# Side-chain changes in a minibinder against an AbrB/MazE/SpoVT family protein

The target is an AbrB/MazE/SpoVT family DNA-binding domain-containing protein from a Saprospiraceae bacterium, possibly one domain of it.

Target sequence: MKLRTNKNSLRLRLSQKEVASFQQYGSIEECVNFSDQNSDCLRYSLIQADHEQISVTFINNHIRVYVPLAIASKWFADDQIGFDARILLKGEDYLYVLVEKDYQCLVDRPNEDESNNFPNPNAAKC

Starting binder, 74 residues: GSKEKKYVVDGKRFPNIALKIISELELPDLYRVTFTLTDIKNPSRSKTNQFFADEDEDDYLNAVIEYHLEKFAQ

The target site consists mostly of strands and loops. It offers basic side chains (R4, R11, R13, R86), acidic ones (D79, D84, E100) and nonpolar or aromatic surfaces (I81, Y96, L98, Y103). The binder meets it with three strands, a loop and a helix.

All structures and binding changes here are computational predictions, not observations. Each round modifies the parent sequence, meaning the best design so far.

## Round 1: L to V at position 30, Q to E at 50, E to Q at 70

Binder L30 rests against target Y96, while binder Q50 grazes target I81 and binder E70 has no stable contact. For these changes, the model expects binding to hold, and the parent sequence stays. The shorter V30 leaves target Y96 and only brushes R11, suggesting that this packing is dispensable here.

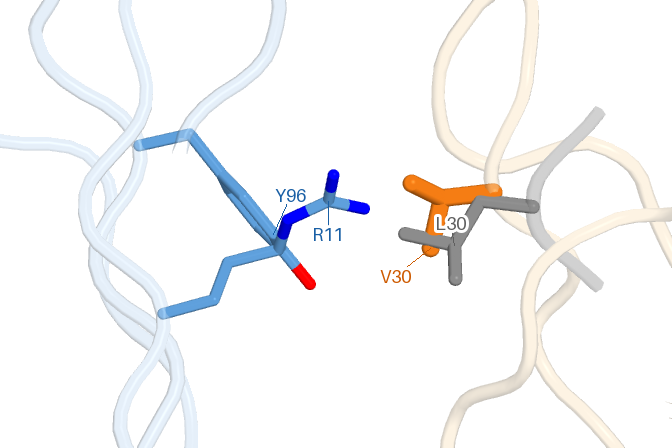
L to V at position 30, with the old side chain gray, the new one orange, and target R11 and Y96 blue. Dashes in these pictures mark polar contacts in a single prediction; some don't hold up in repeat predictions, and the text doesn't count them.

## Round 2: D to S at position 54

In the binder's loop, D54 forms salt bridges with target R4 and R11. The change leaves predicted affinity about as is and is not kept. S54 hydrogen-bonds to target R11, and binder D56 takes up a salt bridge with target R4, which probably compensates for the lost charge.

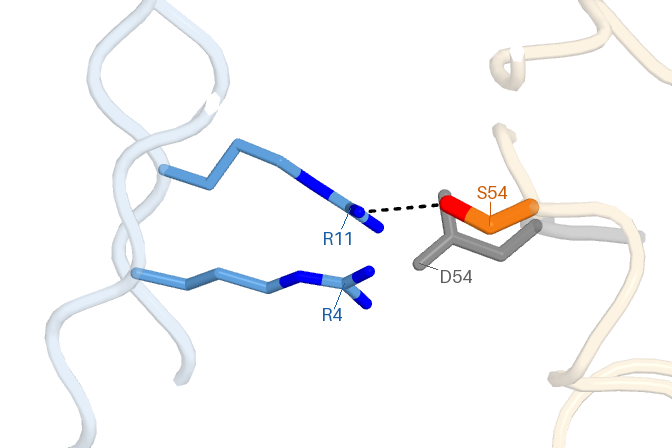
D to S at position 54, with target R4 and R11.

## Round 3: K to R at position 47, D to S at 54

Binder K47, on the third strand, packs and pairs with target D79, while D54 pairs with target R4 and R11. Where both changes are made, computed affinity is preserved, and the parent sequence stands. S54 again bonds to target R11, but R47 finds no steady partner, so the bridge to D79 appears nonessential here.

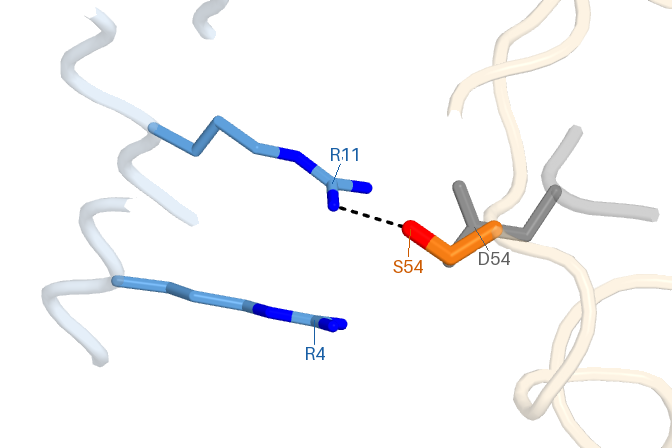
D to S at position 54, beside target R4 and R11.

## Round 4: F to H at position 51, E to R at 66

Binder F51, on the third strand, lies against target I81; the helix residue E66 makes no lasting contact. For this pair, the model expects binding to fall sharply, and both are discarded. No reliable bound arrangement emerges. Polar histidine may suit the isoleucine poorly, although the charge reversal at 66 could contribute.

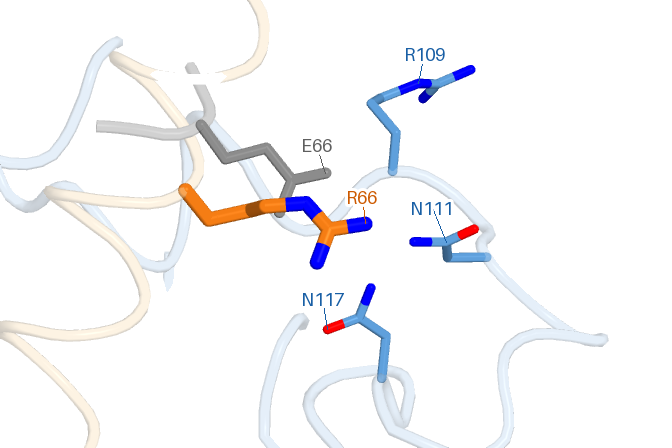
E to R at position 66, with target R109, N111 and N117.

## Round 5: F to V at position 52, E to W at 57

Binder F52 makes backbone hydrogen bonds to target R13 and E100 and packs against D84, L98 and E100. Binder E57 forms salt bridges with target R4, R11 and R13. The changes weaken predicted affinity and are dropped. V52 keeps the backbone bonds but packs only with target Y96 and L98, and W57 has no stable contact. Lost charge pairing and reduced packing are both plausible causes.

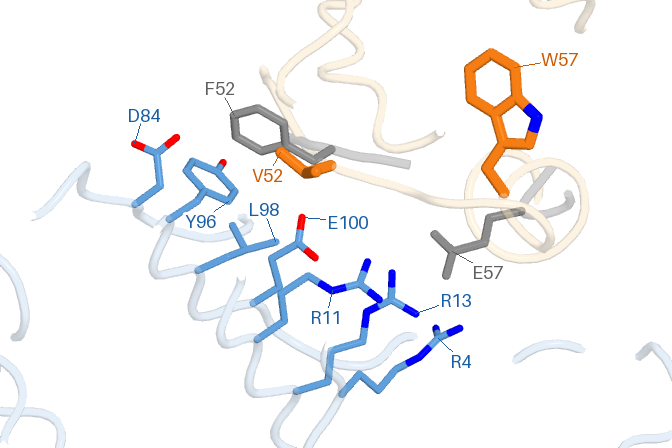
F to V at position 52 and E to W at 57, with target R4, R11, R13, L98 and E100.

## Round 6: K to Y at position 5, D to S at 54, V to T at 64

Binder K5 has no steady partner, D54 pairs with target R4 and R11, and the helix residue V64 touches target I81 and Y103. With these changes, modelled affinity climbs, and this becomes the parent sequence.

Y5 makes no stable contact, and the loop contacts shift as in round 2. T64 retains only target Y103. Binder Y60 and A63 gain packing with target Q104, while Y60 leaves target Y103 and binder Y67 leaves target D78. Since S54 alone is neutral, altered helix packing may explain the gain, but no single change can be credited.

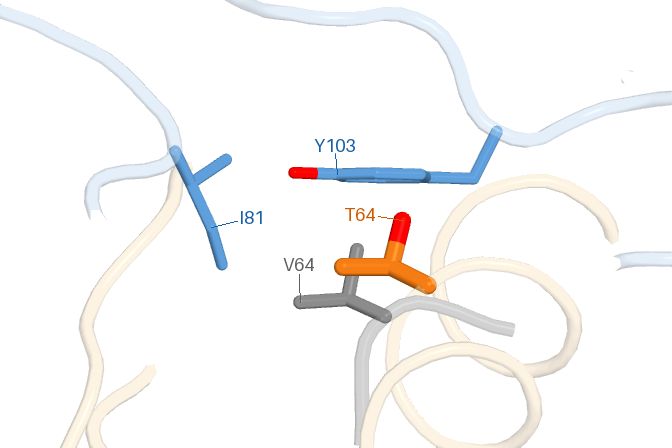
V to T at position 64, with target I81 and Y103.

## Round 7: N to L at position 49

Binder N49 hydrogen-bonds to the backbone of target D79 and touches I81. For leucine, the model expects binding to hold, so N49 stays. L49 packs against both residues, perhaps offsetting the lost bond. Elsewhere, binder K47 loses its salt bridge and F52 its bond to target R13, while binder Y60 gains contact with target E100.

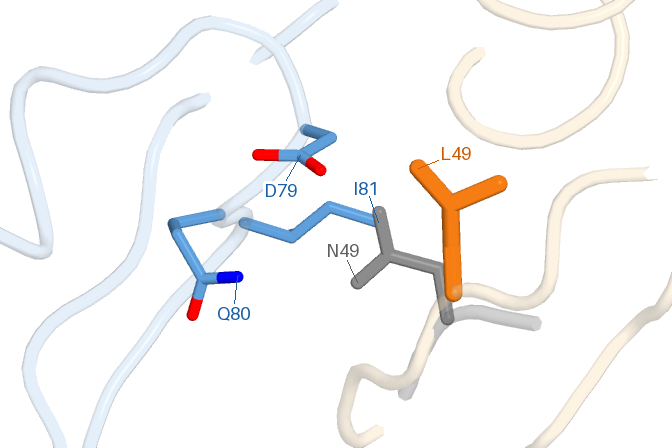
N to L at position 49, with target D79, Q80 and I81.

## Round 8: F to N at position 51

The ring of binder F51 sits against target I81. This change greatly weakens predicted affinity and is rejected. The model can no longer place the binder with confidence. As the only change, it implicates position 51 directly: a small amide probably cannot replace the ring's nonpolar packing.

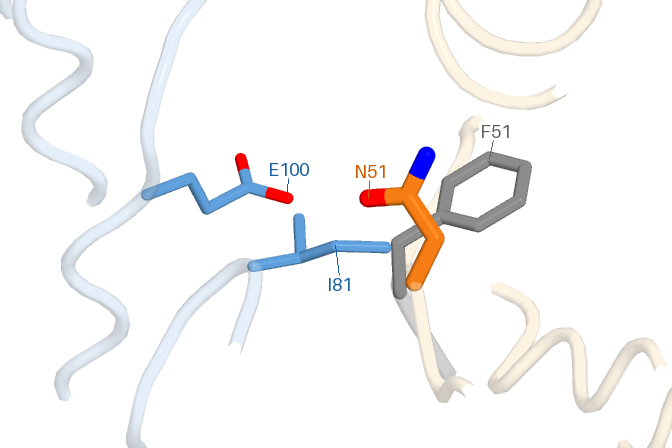
F to N at position 51, with target I81 and E100.

## Round 9: F to Y at position 51, A to L at 63, K to N at 71

Binder F51 contacts target I81. On the helix, A63 meets target Q104 and K71 skims target D79. Where these changes are made, computed affinity drops steeply, and none is kept. Again no dependable complex results. Even an added hydroxyl may be unwelcome at 51, though crowding by L63 is also possible.

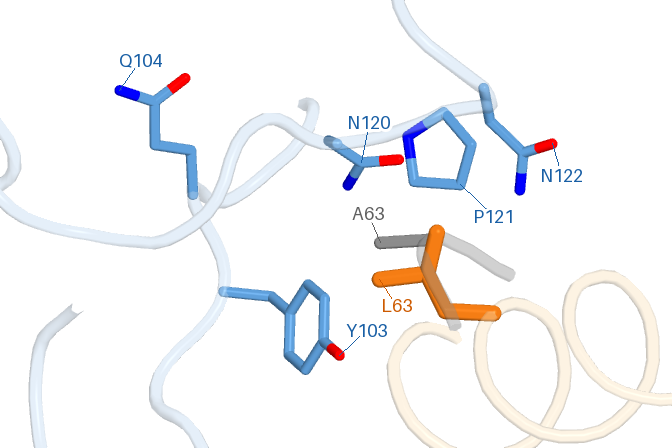
A to L at position 63, with target Y103, Q104 and P121.

## Round 10: R to K at position 13, L to I at 30, S to T at 54

The binder's own R13 has no stable target contact. Its L30 now lies against target R11 and Y96, and its S54 bonds to R11. For this set, the model expects binding to fall, and the parent sequence stays. K13 remains unengaged, I30 only grazes target N6 and S9, and T54 only grazes target R4 and R11. Branching near the backbone may fit poorly, but V30 is tolerated in round 1, which points tentatively to the lost hydrogen bond at 54.

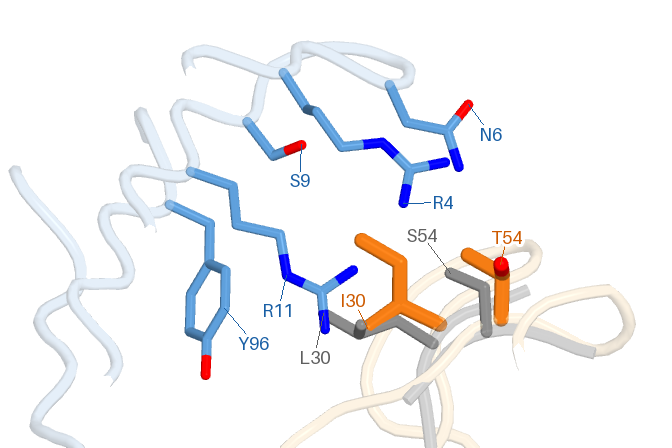
L to I at position 30 and S to T at 54, with target R4, N6, S9, R11 and Y96.

## Round 11: E to Q at position 26

On the binder's first strand, E26 forms a salt bridge with target R86 and rests on Y96. The change weakens predicted affinity and is not retained. Q26 merely brushes target Y96, and binder F52 loses its backbone bond to target R13. Glutamine is similar in size but neutral, so the missing charge is the likely cause.

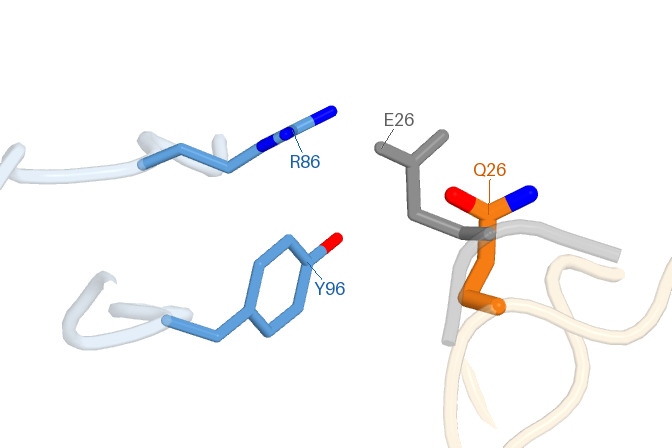
E to Q at position 26, with target R86 and Y96.

## Round 12: T to V at position 34, K to R at 47

Binder T34, on the second strand, has no steady target contact, and K47 pairs with target D79. With both changes, modelled affinity climbs, giving a new parent sequence. V34 stays unengaged and R47 keeps the salt bridge, so the contacts do not explain the gain. Valine may stabilize the strand, but its effect is not isolated.

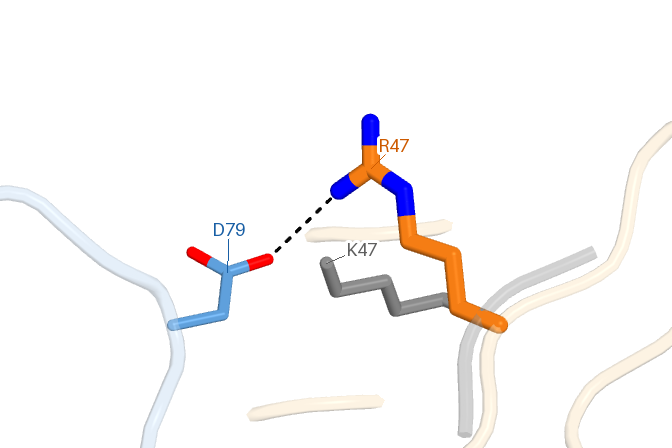
K to R at position 47, with target D79.

## Round 13: R to K at position 47, F to L at 52, T to V at 64

Binder R47 pairs with target D79, and T64 touches target Y103. Binder F52 has its two backbone bonds and packs with target D84, L98 and E100. For these changes, the model expects binding to fall, and all are dropped. K47 and V64 recover their starting contacts, whereas L52 touches only target L98 and loses both bonds. Removing the ring probably matters, although two changes from improving rounds are also undone.

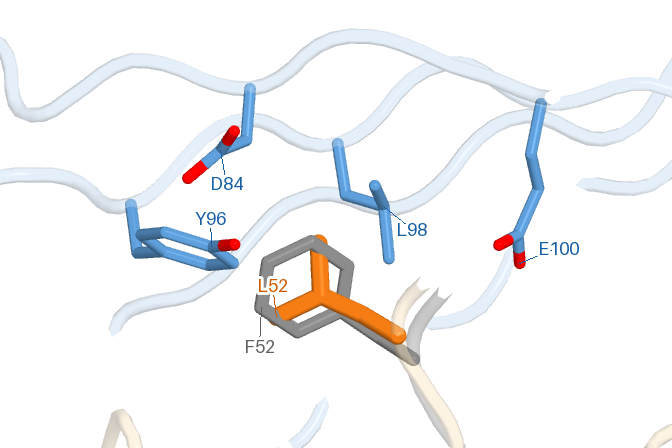
F to L at position 52, with target D84, Y96, L98 and E100.

## Round 14: G to K at position 11

Binder G11 lies in a loop with no lasting target contact. The change leaves computed affinity about as is and is not carried forward. K11 finds no partner either, consistent with a position outside the interface.

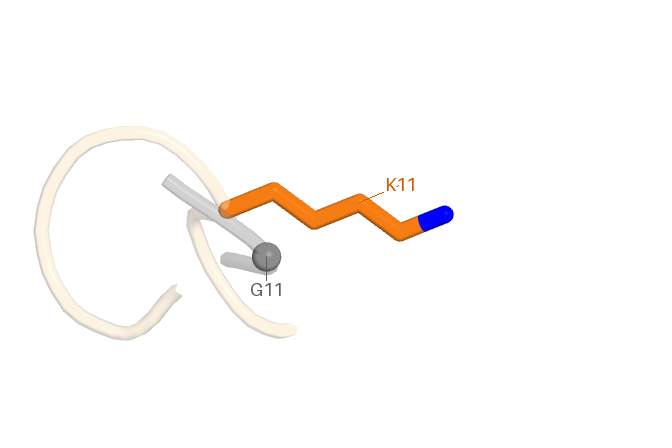
G to K at position 11, with no target residue near enough to draw.

## Round 15: R to Y at position 47, E to S at 57

Binder R47 pairs with target D79, and E57 with target R4, R11 and R13. Where both are replaced, predicted affinity falls steeply, and the parent sequence stands. Y47 packs against target D79, while S57 has no stable contact. Binder F52, S54 and D56 also lose their links to the three target arginines. Because losing the bridge at 47 is tolerated earlier, removal of E57 is the likelier cause.

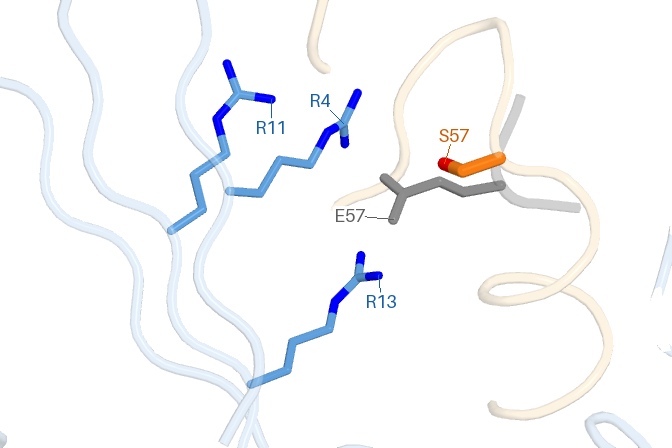
E to S at position 57, with target R4, R11 and R13.

## Round 16: N to L at position 49

In the current parent sequence, N49 still bonds to the backbone of target D79 and touches I81. For this change, the model expects binding to hold, and it is not adopted. L49 packs against both, again apparently trading a hydrogen bond for nonpolar contact. As in round 7, binder F52 loses its bond to target R13 without an evident net cost.

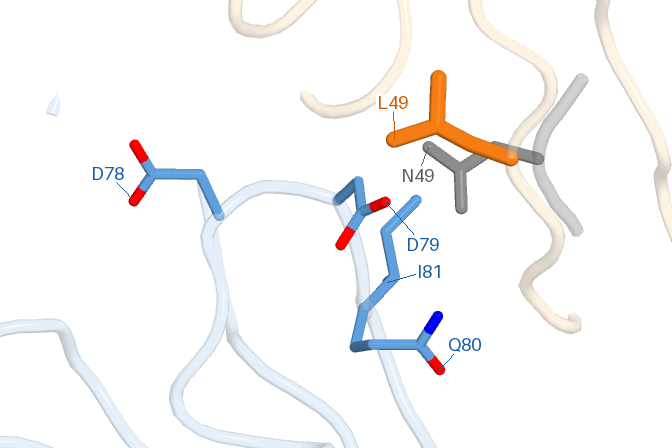
N to L at position 49, with target D78, D79, Q80 and I81.

## Round 17: L to F at position 61

L61, in the binder's helix, makes no steady contact with the target. The change improves predicted affinity and enters the parent sequence. F61 makes none either, so direct contacts do not explain the result. Binder E26 no longer sits near the like-charged target D84, and binder F52 stops packing against D84. The larger ring may act indirectly through the binder's internal packing.

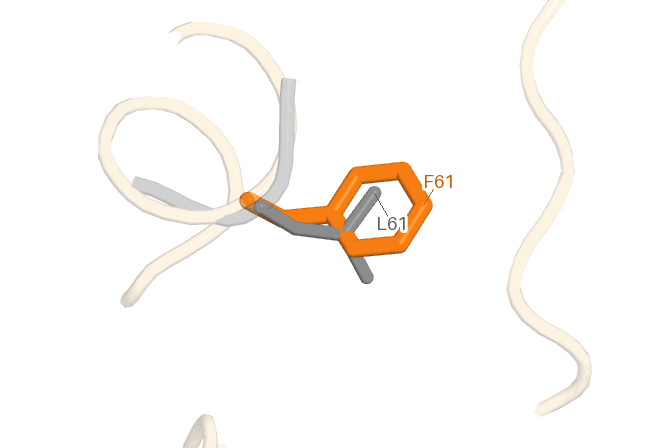
L to F at position 61, with no target residue near enough to draw.

## Round 18: E to L at position 26, F to N at 52, D to S at 59

Binder E26 pairs with target R86, F52 packs with target L98 and E100, and D59 skims target Q104. With these changes, modelled affinity drops sharply, and none is kept. L26 rests on target Y96 without a salt bridge, N52 keeps its backbone bonds but packs only with target L98, and S59 still skims Q104. The lost charge and lost ring probably both contribute.

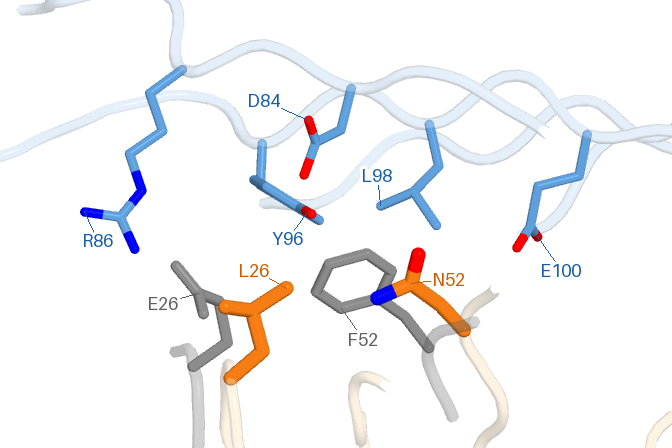
F to N at position 52 and E to L at 26, with target D84, R86, Y96, L98 and E100.

## The final design and what the predictions favor

The best design comes from round 17 and carries Y5, V34, R47, S54, F61 and T64. It is predicted to bind far better than the start, with a confidently modelled interface.

Final sequence: GSKEYKYVVDGKRFPNIALKIISELELPDLYRVVFTLTDIKNPSRSRTNQFFASEDEDDYFNATIEYHLEKFAQ

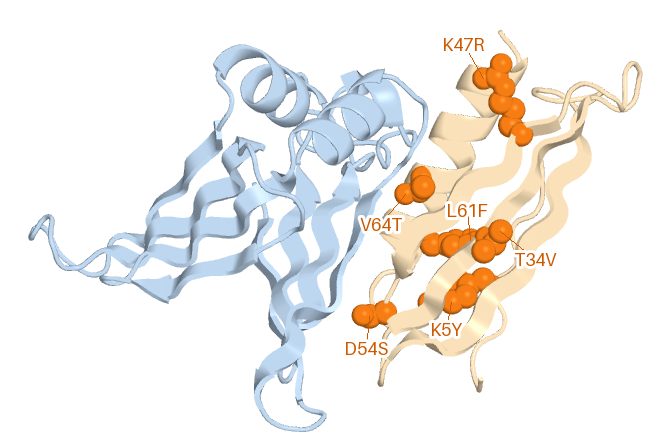
The final complex, with the target pale blue, the binder pale orange and the changed side chains as orange spheres.

The predictions favor two phenylalanines on the binder's third strand: F51 against target I81, and F52 against target L98 and E100. They also favor acidic side chains facing the target's arginines, with binder E26 at target R86 and binder E57 at target R4, R11 and R13. Single changes support F51 and E26, whereas the evidence for F52 and E57 comes from combinations.

The binder's helix covers target Y103 and Q104 with Y60, A63, T64, Y67 and H68, and phenylalanine is favored at 61 despite having no steady target contact. There is latitude at binder positions 47 (lysine or arginine), 49 (asparagine or leucine) and 54 (aspartate or serine). The predictions argue against more polar side chains at 51, smaller nonaromatic ones at 52, and removal of the negative charge at 26 or 57.